Design review of a minibinder against Immunity protein 7

The target is Immunity protein 7 from Lentzea: MPEQPSPHRQKHRQMQWSIGVLGDFVWMNLPEARPFLAERIAAEVEEAIDHDRELQPIQPMDTARDVLWYPLIQPALDAEPMDEEWVTRLLRIVREAWELEPPPWEDTRYGLRVYVLENLDVPDYLPIVERLDPALHAVIRNVIGS

The starting binder: MSEEEKEAEKAKKTIYELLDQYFQNRPGGGDPEDLSEEELEEIIEFLKEMKEFVSPLVAKQIDELIKAFEKKKEEKKK

This is the structural model for those sequences.
């Protein structure tokens, strides 16, 4: 349990367990997401304390679902009137996140596919994506529509 | 020691574990003496956001860390 017996520092302990590459990208580039990301991390901290266990990583799927889609992207798309500048910015964040290069153990594209891209690929939203971010629309067509 | 003191120690340990791993990919490697003013400011902002979502006991530990990091940040301005 204690790490006192002189362990040598190892680079593998530099795991991005807390938020990962996607989480870090979102934190740095989308300030509006910060409360939701912090809430997810806080929940993990509380669970680790309550169960006397080590912290576990925030998965890309959790970030995509619980930080991006439900609290930000879906409400922005459903708003009346829709704030097109805000939606455009959110779509750009998704497209740029798709191009991240995470380590092999972080499946960022899978999380984004399942909890963002597939949710965008519906009649109510896909025409909006096509109009505001044609490059992301092409990604959706290539990954899902084939 | 009391159950409250035990829980406070767990919270402190867990938060330090979080910070250690969060900053390993940044200049300074999690050591407050090695962090830039900008990195310290980022840590402080992260802790302030997280504080809103934790129990009062954990929030108290976070407040102590924020104060320590704010002091360190001010020292770097000199």
């Amino acid at each position: 349990m204690p790490e006192q017996p002189s362990p040598h520092r190892q680079k593998h302990r530099q795991m991005q367990w807390s938020i990962g590459v996607l989480g870090d990208f979102v934190w740095m580039n989308l300030p509006e997401a910060r409360p939701f990301l912090a809430e997810r991390i806080a929940a993990e901290v509380e669970e680790a304390i309550d169960h006397d266990r080590e912290l576990q990583p925030i998965q890309p799927m959790d970030t995509a679902r619980d930080v991006l889609w439900y609290p930000l992207i879906q409400p922005a798309l459903d708003a009346e009137p829709m704030d097109e500048e805000w939606v455009t910015r959110l779509l750009r964040i998704v497209r740029e996140a798709w191009e991240l290069e995470p380590p092999p153990w972080e499946d960022t594209r899978y999380g984004l596919r399942v909890y963002v891209l597939e949710n965008l690929d519906v009649p109510d939203y896909l025409p909006i994506v096509e109009r505001l971010d044609p490059a992301l629309h092409a990604v959706i067509r290539n990954v899902i529509g084939s | 020691m009391s159950e409250e003191e035990k829980e406070a120690e767990k919270a402190k340990k867990t938060i330090y574990e979080l910070l250690d791993q969060y900053f390993q990919n940044r200049p300074g490697g999690g050591d407050p003496e090695d962090l830039s003013e900008e990195e310290l400011e980022e840590i402080i902002e992260f802790l302030k956001e997280m504080k809103e979502f934790v129990s009062p006991l954990v929030a108290k530990q976070i407040d102590e860390l924020i104060k320590a990091f704010e002091k360190k940040k001010e020292e770097k301005k000199k």

Every structure and effect described here is a prediction, and none rests on a binding measurement.

The first variant is A11H/E49K. In the starting binder, A11 on helix 1 grazes target I49, and E49 on helix 2 rests against target W27. The predicted interaction is greatly weakened, so the start remains the current lead. No reliable pose emerges, leaving the cause open; histidine may crowd target I49, or lysine may repel nearby target R34.

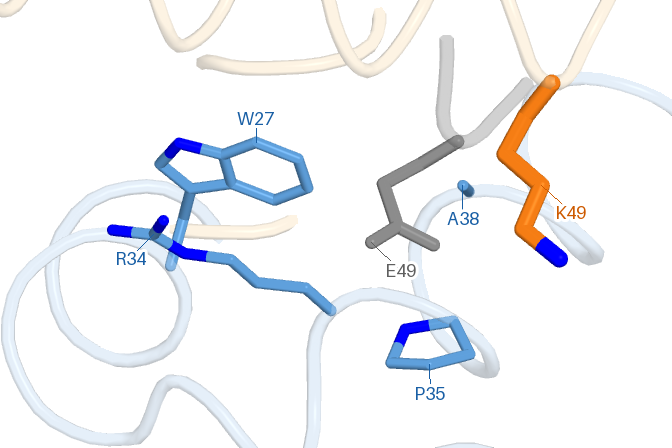
E49K overlaid on the earlier pose, with the old side chain gray, the new one orange, and target W27, R34, P35 and A38 blue. Throughout, dashed lines are the polar contacts of just the one model drawn; the description keeps to bonds found in a majority of the models.

K10R/E42N changes a helix 1 lysine touching target I49 and a helix 2 glutamate close to target D24. This variant looks like an improvement in predicted binding and becomes the current lead. R10 hydrogen-bonds to the backbone of target I49 and contacts target D52, while N42 brushes target W27 and M28. The added bond and the relief of charge repulsion may both contribute.

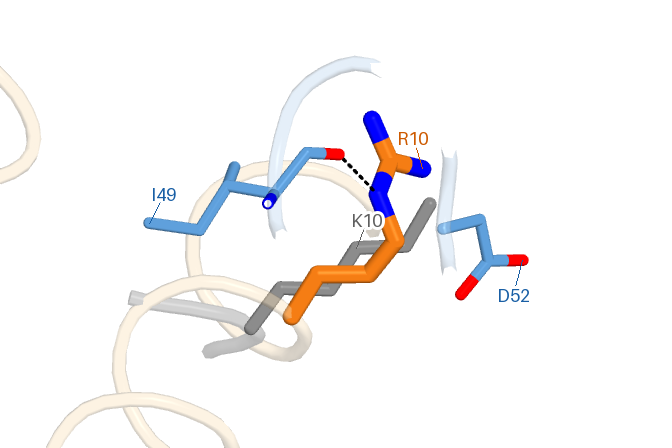
K10R beside target I49 and D52.

Q21R/F53D alters binder Q21, which lies against target W17 and S18, and F53, which covers target P35, A38 and E39. This binder is expected to engage far less tightly than the current lead. It has no dependable pose, though trading an aromatic ring for an acid beside target E39 plausibly replaces packing with repulsion.

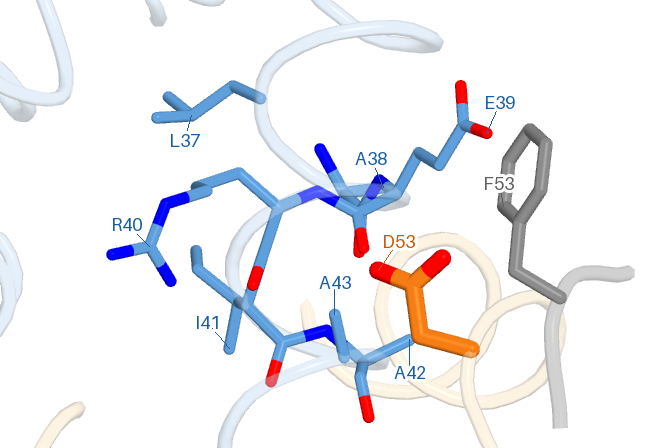
F53D overlaid on the earlier pose, near target A38, E39 and A42.

In L18I/N25D, both on helix 1, the original leucine contacts target I41 and L55, and the asparagine skims target S18. The pair is predicted to be strongly detrimental. I18 meets target W17, V45 and L55 in a shifted pose, and D25 has no stable partner. Binder R10 gains a salt bridge to target D52, but R10 and E17 lose their bonds to the target backbone, apparently a poor exchange.

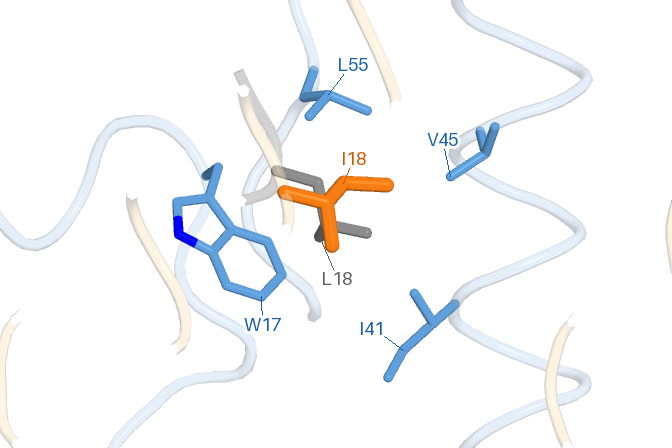
L18I among target W17, I41, V45 and L55.

T14H/P27N replaces a helix 1 threonine seated against target V45 and I49 and a loop proline with no lasting contact. In short, much worse binding is predicted. H14 reaches target A48, I49 and L55 and bonds to the backbone of target R53, while N27 stays free. The binder shifts and its E17 loses the bond to target L55, suggesting that the larger ring fits only at a cost.

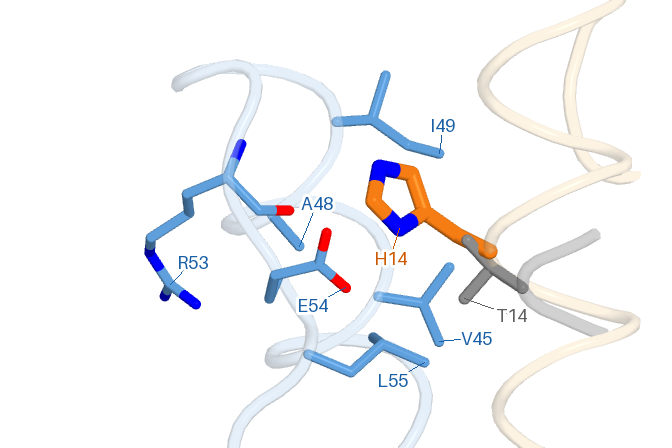
T14H with target V45, A48, I49, R53 and L55.

E17P/V54S changes the helix 1 glutamate bonded to the backbone of target L55 and a loop valine against target A42 and E46. The modelled interaction is much weaker. P17 loses contact, S54 retains only a light touch, and binder R10 loses its bond to target I49. Proline cannot replace the glutamate's hydrogen bond and may also distort the helix.

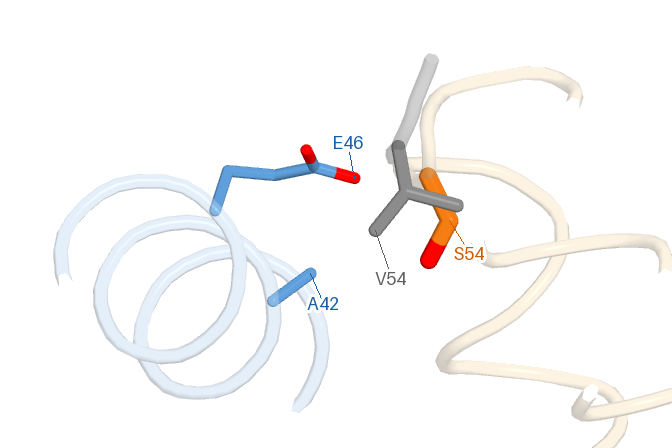
V54S beside target A42 and E46.

T14R/F53R puts arginines where threonine meets target V45 and I49 and phenylalanine meets target P35, A38 and E39. In the prediction, this looks like a step backward. R14 forms a salt bridge with target D52 and bonds to the backbone of target R53; binder R53 bonds to that of target P35. The pose moves, however, and the loss of binder R10's bond to target I49 may help offset those gains.

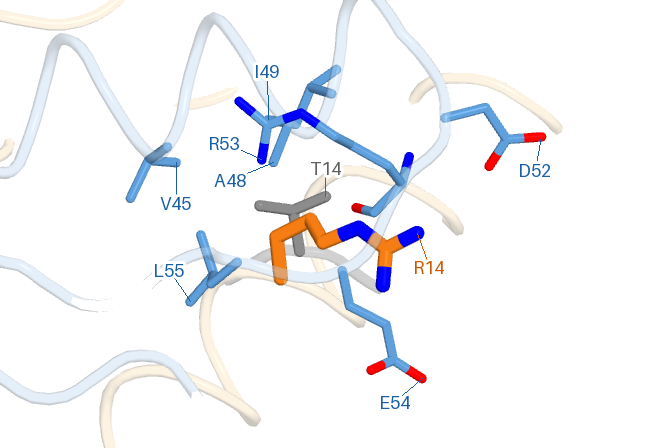
T14R with target A48, I49, D52 and R53.

D31N/F53I alters a loop aspartate without a steady partner and the ring covering target P35, A38 and E39. The binder is predicted to hold far less tightly than the current lead. N31 remains unengaged, I53 contacts target A38, E39 and A42, and binder E17 loses its bond to target L55. A branched side chain may pack less well here than a flat ring, although neither substitution is tested alone.

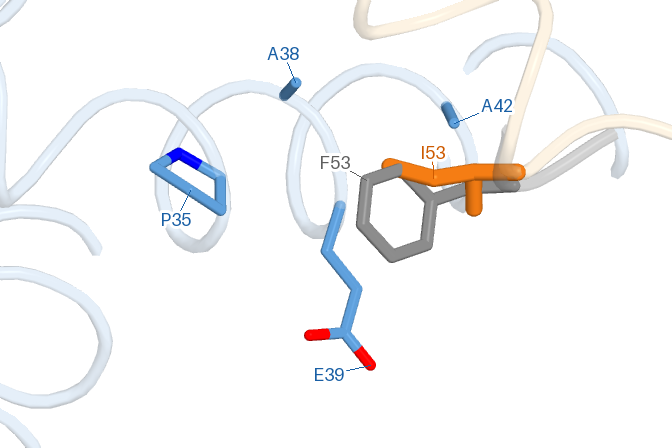
F53I against target P35, A38, E39 and A42.

D20L/D34H replaces aspartates in helix 1 and the following loop, neither in regular contact with the target. The pair is predicted to be detrimental to binding. Neither new residue engages, and binder N42 gains a hydrogen bond to target W27, so the contacts do not explain the decline.

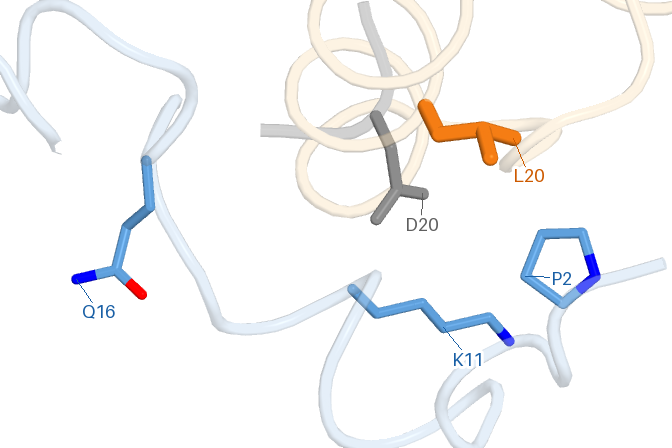
D20L with target P2, K11 and Q16.

E49S/V54T changes the glutamate on target W27 and the valine on target A42 and E46. The short version is essentially no predicted change, and the current lead stays. Both new residues touch only lightly, but in a shifted pose binder Y22, N42 and M50 pick up target W17, W27 and I41, respectively, which may compensate.

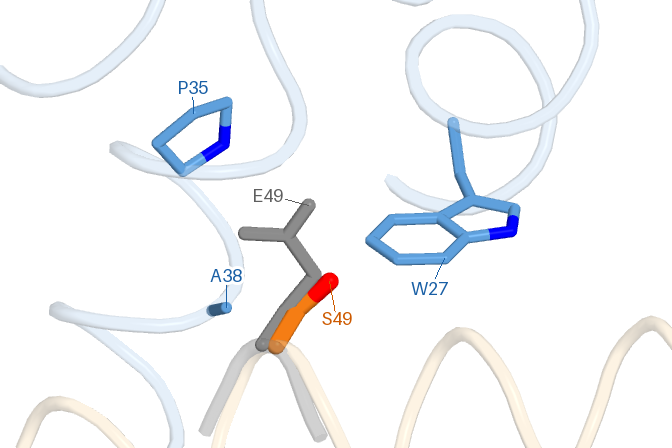
E49S near target W27, P35 and A38.

N25L/E49L places leucines where asparagine grazes target S18 and glutamate lies on target W27. The predicted interaction is strengthened, and both substitutions join K10R/E42N in the current lead. L25 packs against target M15 and S18, and L49 against target W27, R34 and P35. The pose shifts, taking binder F53 off target P35 and A38. Burying more nonpolar surface probably helps, though the two leucines' shares cannot be separated.

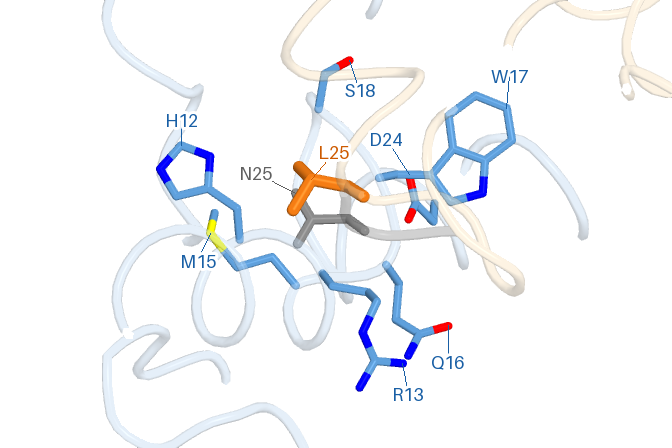
N25L alongside target M15, Q16, W17 and S18.

E17N/L18F changes two neighbours that touch target L55, with E17 also bonding to its backbone. As modelled, this looks like a setback. F18 contacts target I41 and L55, but N17 disengages, and binder Q21 loses the bond it makes to target L55 in the current lead. Asparagine may be too short to stand in for glutamate.

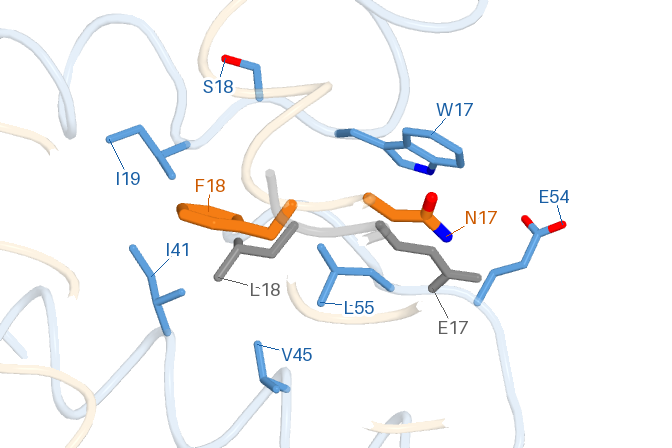
L18F and E17N near target W17, I41 and L55.

Y22S/L49H replaces a helix 1 tyrosine on target W17 and the leucine on target W27, R34 and P35. This binder is expected to engage much less tightly than the current lead. S22 hydrogen-bonds to target S18, and H49 lies against target P35 and A38. Both positions give up packing on a tryptophan, which a new polar contact seems unable to repay.

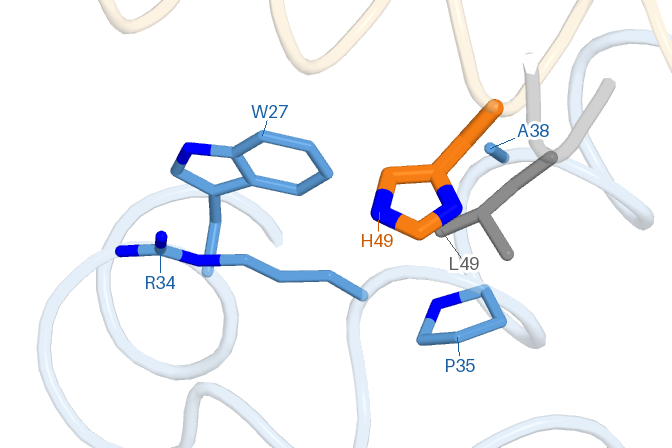
L49H with target W27, R34, P35 and A38.

L25Q/F53E alters the leucine against target M15 and S18 and the phenylalanine against target E39. Relative to the current lead, it is predicted to harm binding. Q25 moves to target Q16 and W17, while E53 touches target E39 and A42. Repulsion is a plausible cause, since binder E53 faces acidic target E39 and binder E17 now approaches target E54.

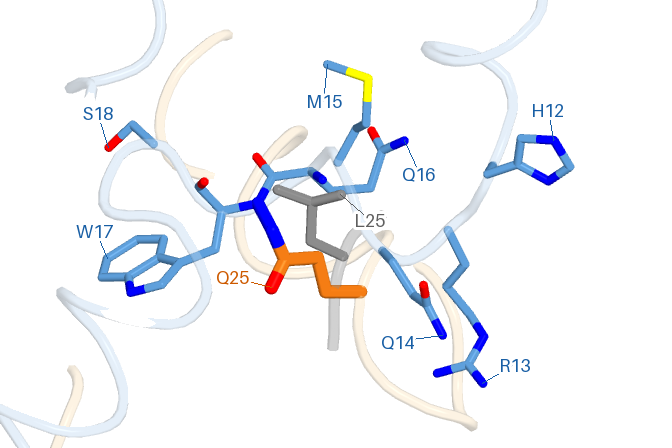
L25Q beside target M15, Q16, W17 and S18.

Q24W/F53H changes a helix 1 glutamine that skims target R9 and the phenylalanine on target E39. Put briefly, worse binding is expected. W24 only brushes target Q14, and H53 stays on target E39. The explanation may lie in the shifted pose, which costs binder Q21 its bond to target L55 and binder M50 its contact with target V45.

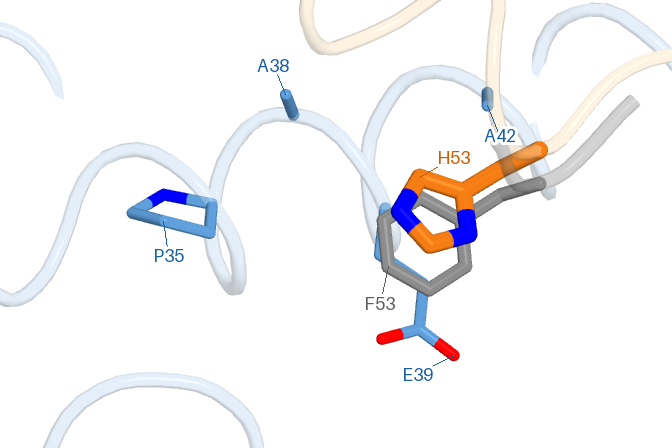
F53H near target P35, A38, E39 and A42.

R10E/L25A replaces the arginine that engages target I49 and D52 and the leucine on target M15 and S18. In this variant, the computed interaction is weakened. E10 brings a negative charge close to target D52, and A25 makes no lasting contact. Repulsion and lost packing could each play a part.

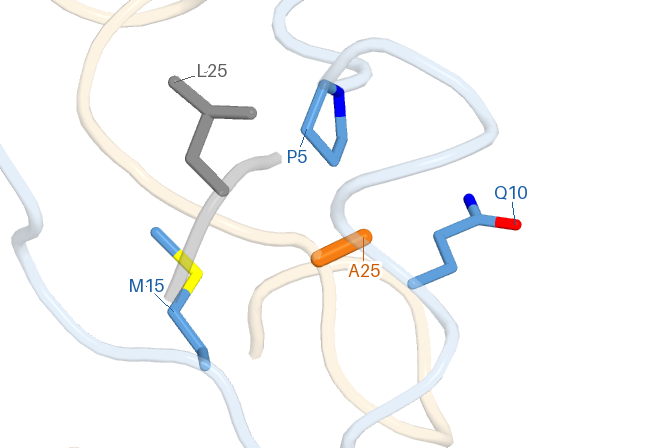
L25A with target P5, Q10 and M15, the earlier binder overlaid on the new pose.

In R10I/A11K, both original residues contact target I49, with the arginine bonding to its backbone and also touching target D52. The prediction looks like a large step backward. K11 still meets target I49, but I10 disengages, and binder E17 and Q21 lose their bonds to target L55. Isoleucine's side chain cannot donate a hydrogen bond, which may loosen helix 1's hold.

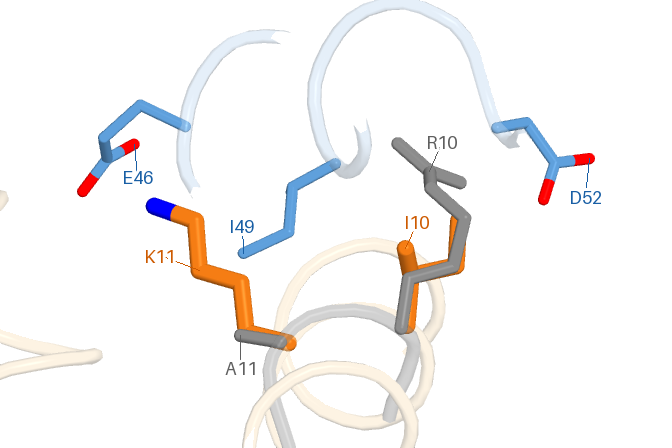
R10I and A11K beside target E46, I49 and D52.

E17W/V58Y changes the glutamate bonded to target L55 and a helix 3 valine lightly touching target V45, E46 and I49. The binder is predicted to engage far less tightly than the current lead. Without a trustworthy pose, crowding by the large rings and loss of the glutamate's bond remain conjectures.

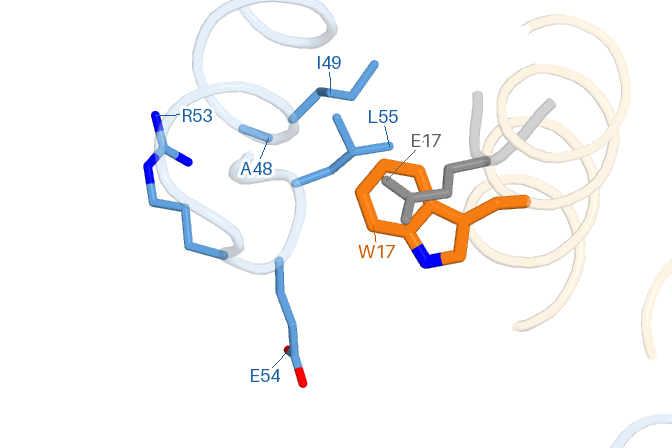
E17W with target I49, R53, E54 and L55.

L18R/N42H replaces the leucine on target L55 and the asparagine hydrogen-bonded to target W27. The predicted effect on binding is detrimental. H42 keeps that bond, while R18 lies along target R53, E54 and L55 and bonds to the backbone of target R53. The pose shifts, separating binder R10 from target I49 and D52 and binder T14 from target V45, which probably outweighs the gains.

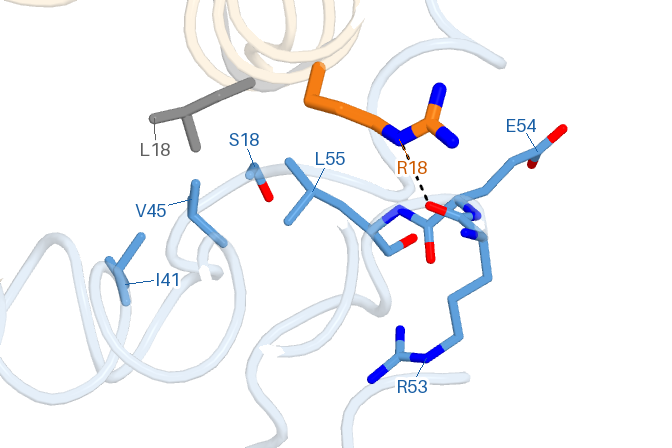
L18R alongside target R53, E54 and L55.

The best design overall carries K10R/N25L/E42N/E49L, has a confidently modelled interface, and is predicted to bind far better than the start: MSEEEKEAERAKKTIYELLDQYFQLRPGGGDPEDLSEEELENIIEFLKLMKEFVSPLVAKQIDELIKAFEKKKEEKKK

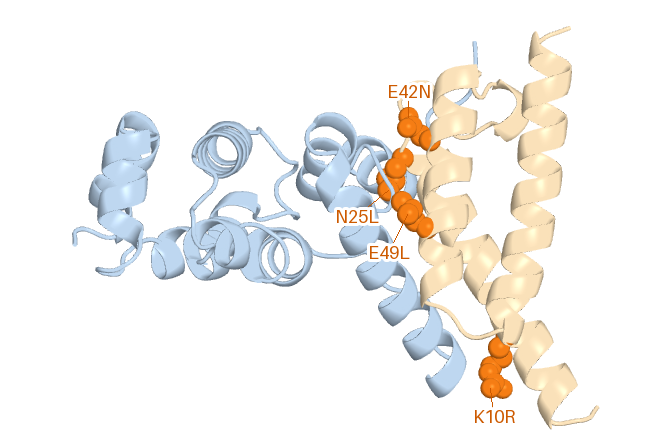
The final complex, with the target pale blue, the binder pale orange, and the K10R/N25L/E42N/E49L side chains as orange spheres.

The predictions favor a binder that combines hydrogen bonds to the target backbone with well-fitted nonpolar packing. On helix 1, that means arginine at 10 for target I49, and glutamate at 17 and glutamine at 21 for target L55. Between them, compact T14 and nonpolar L18 also meet target L55, while aromatic Y22 covers target W17 and L25 reaches target M15.

On helix 2, they favor neutral asparagine at 42 and leucine at 49 around target W27, and phenylalanine at 53 against target E39. Binder E45 forms a salt bridge with target R34, F46 and M50 pack along the target helix from A38 to V45, and loop residue S55 bonds to target E46, though these positions are never varied.

Because substitutions come in pairs, each preference is an inference. The predictions argue against acids at binder positions 10, 42 and 53, bulky residues at 14, proline within helix 1, and giving up packing on the target's tryptophans. They also disfavor new contacts that come at the expense of helix 1's bonds to the backbone of target I49 and L55.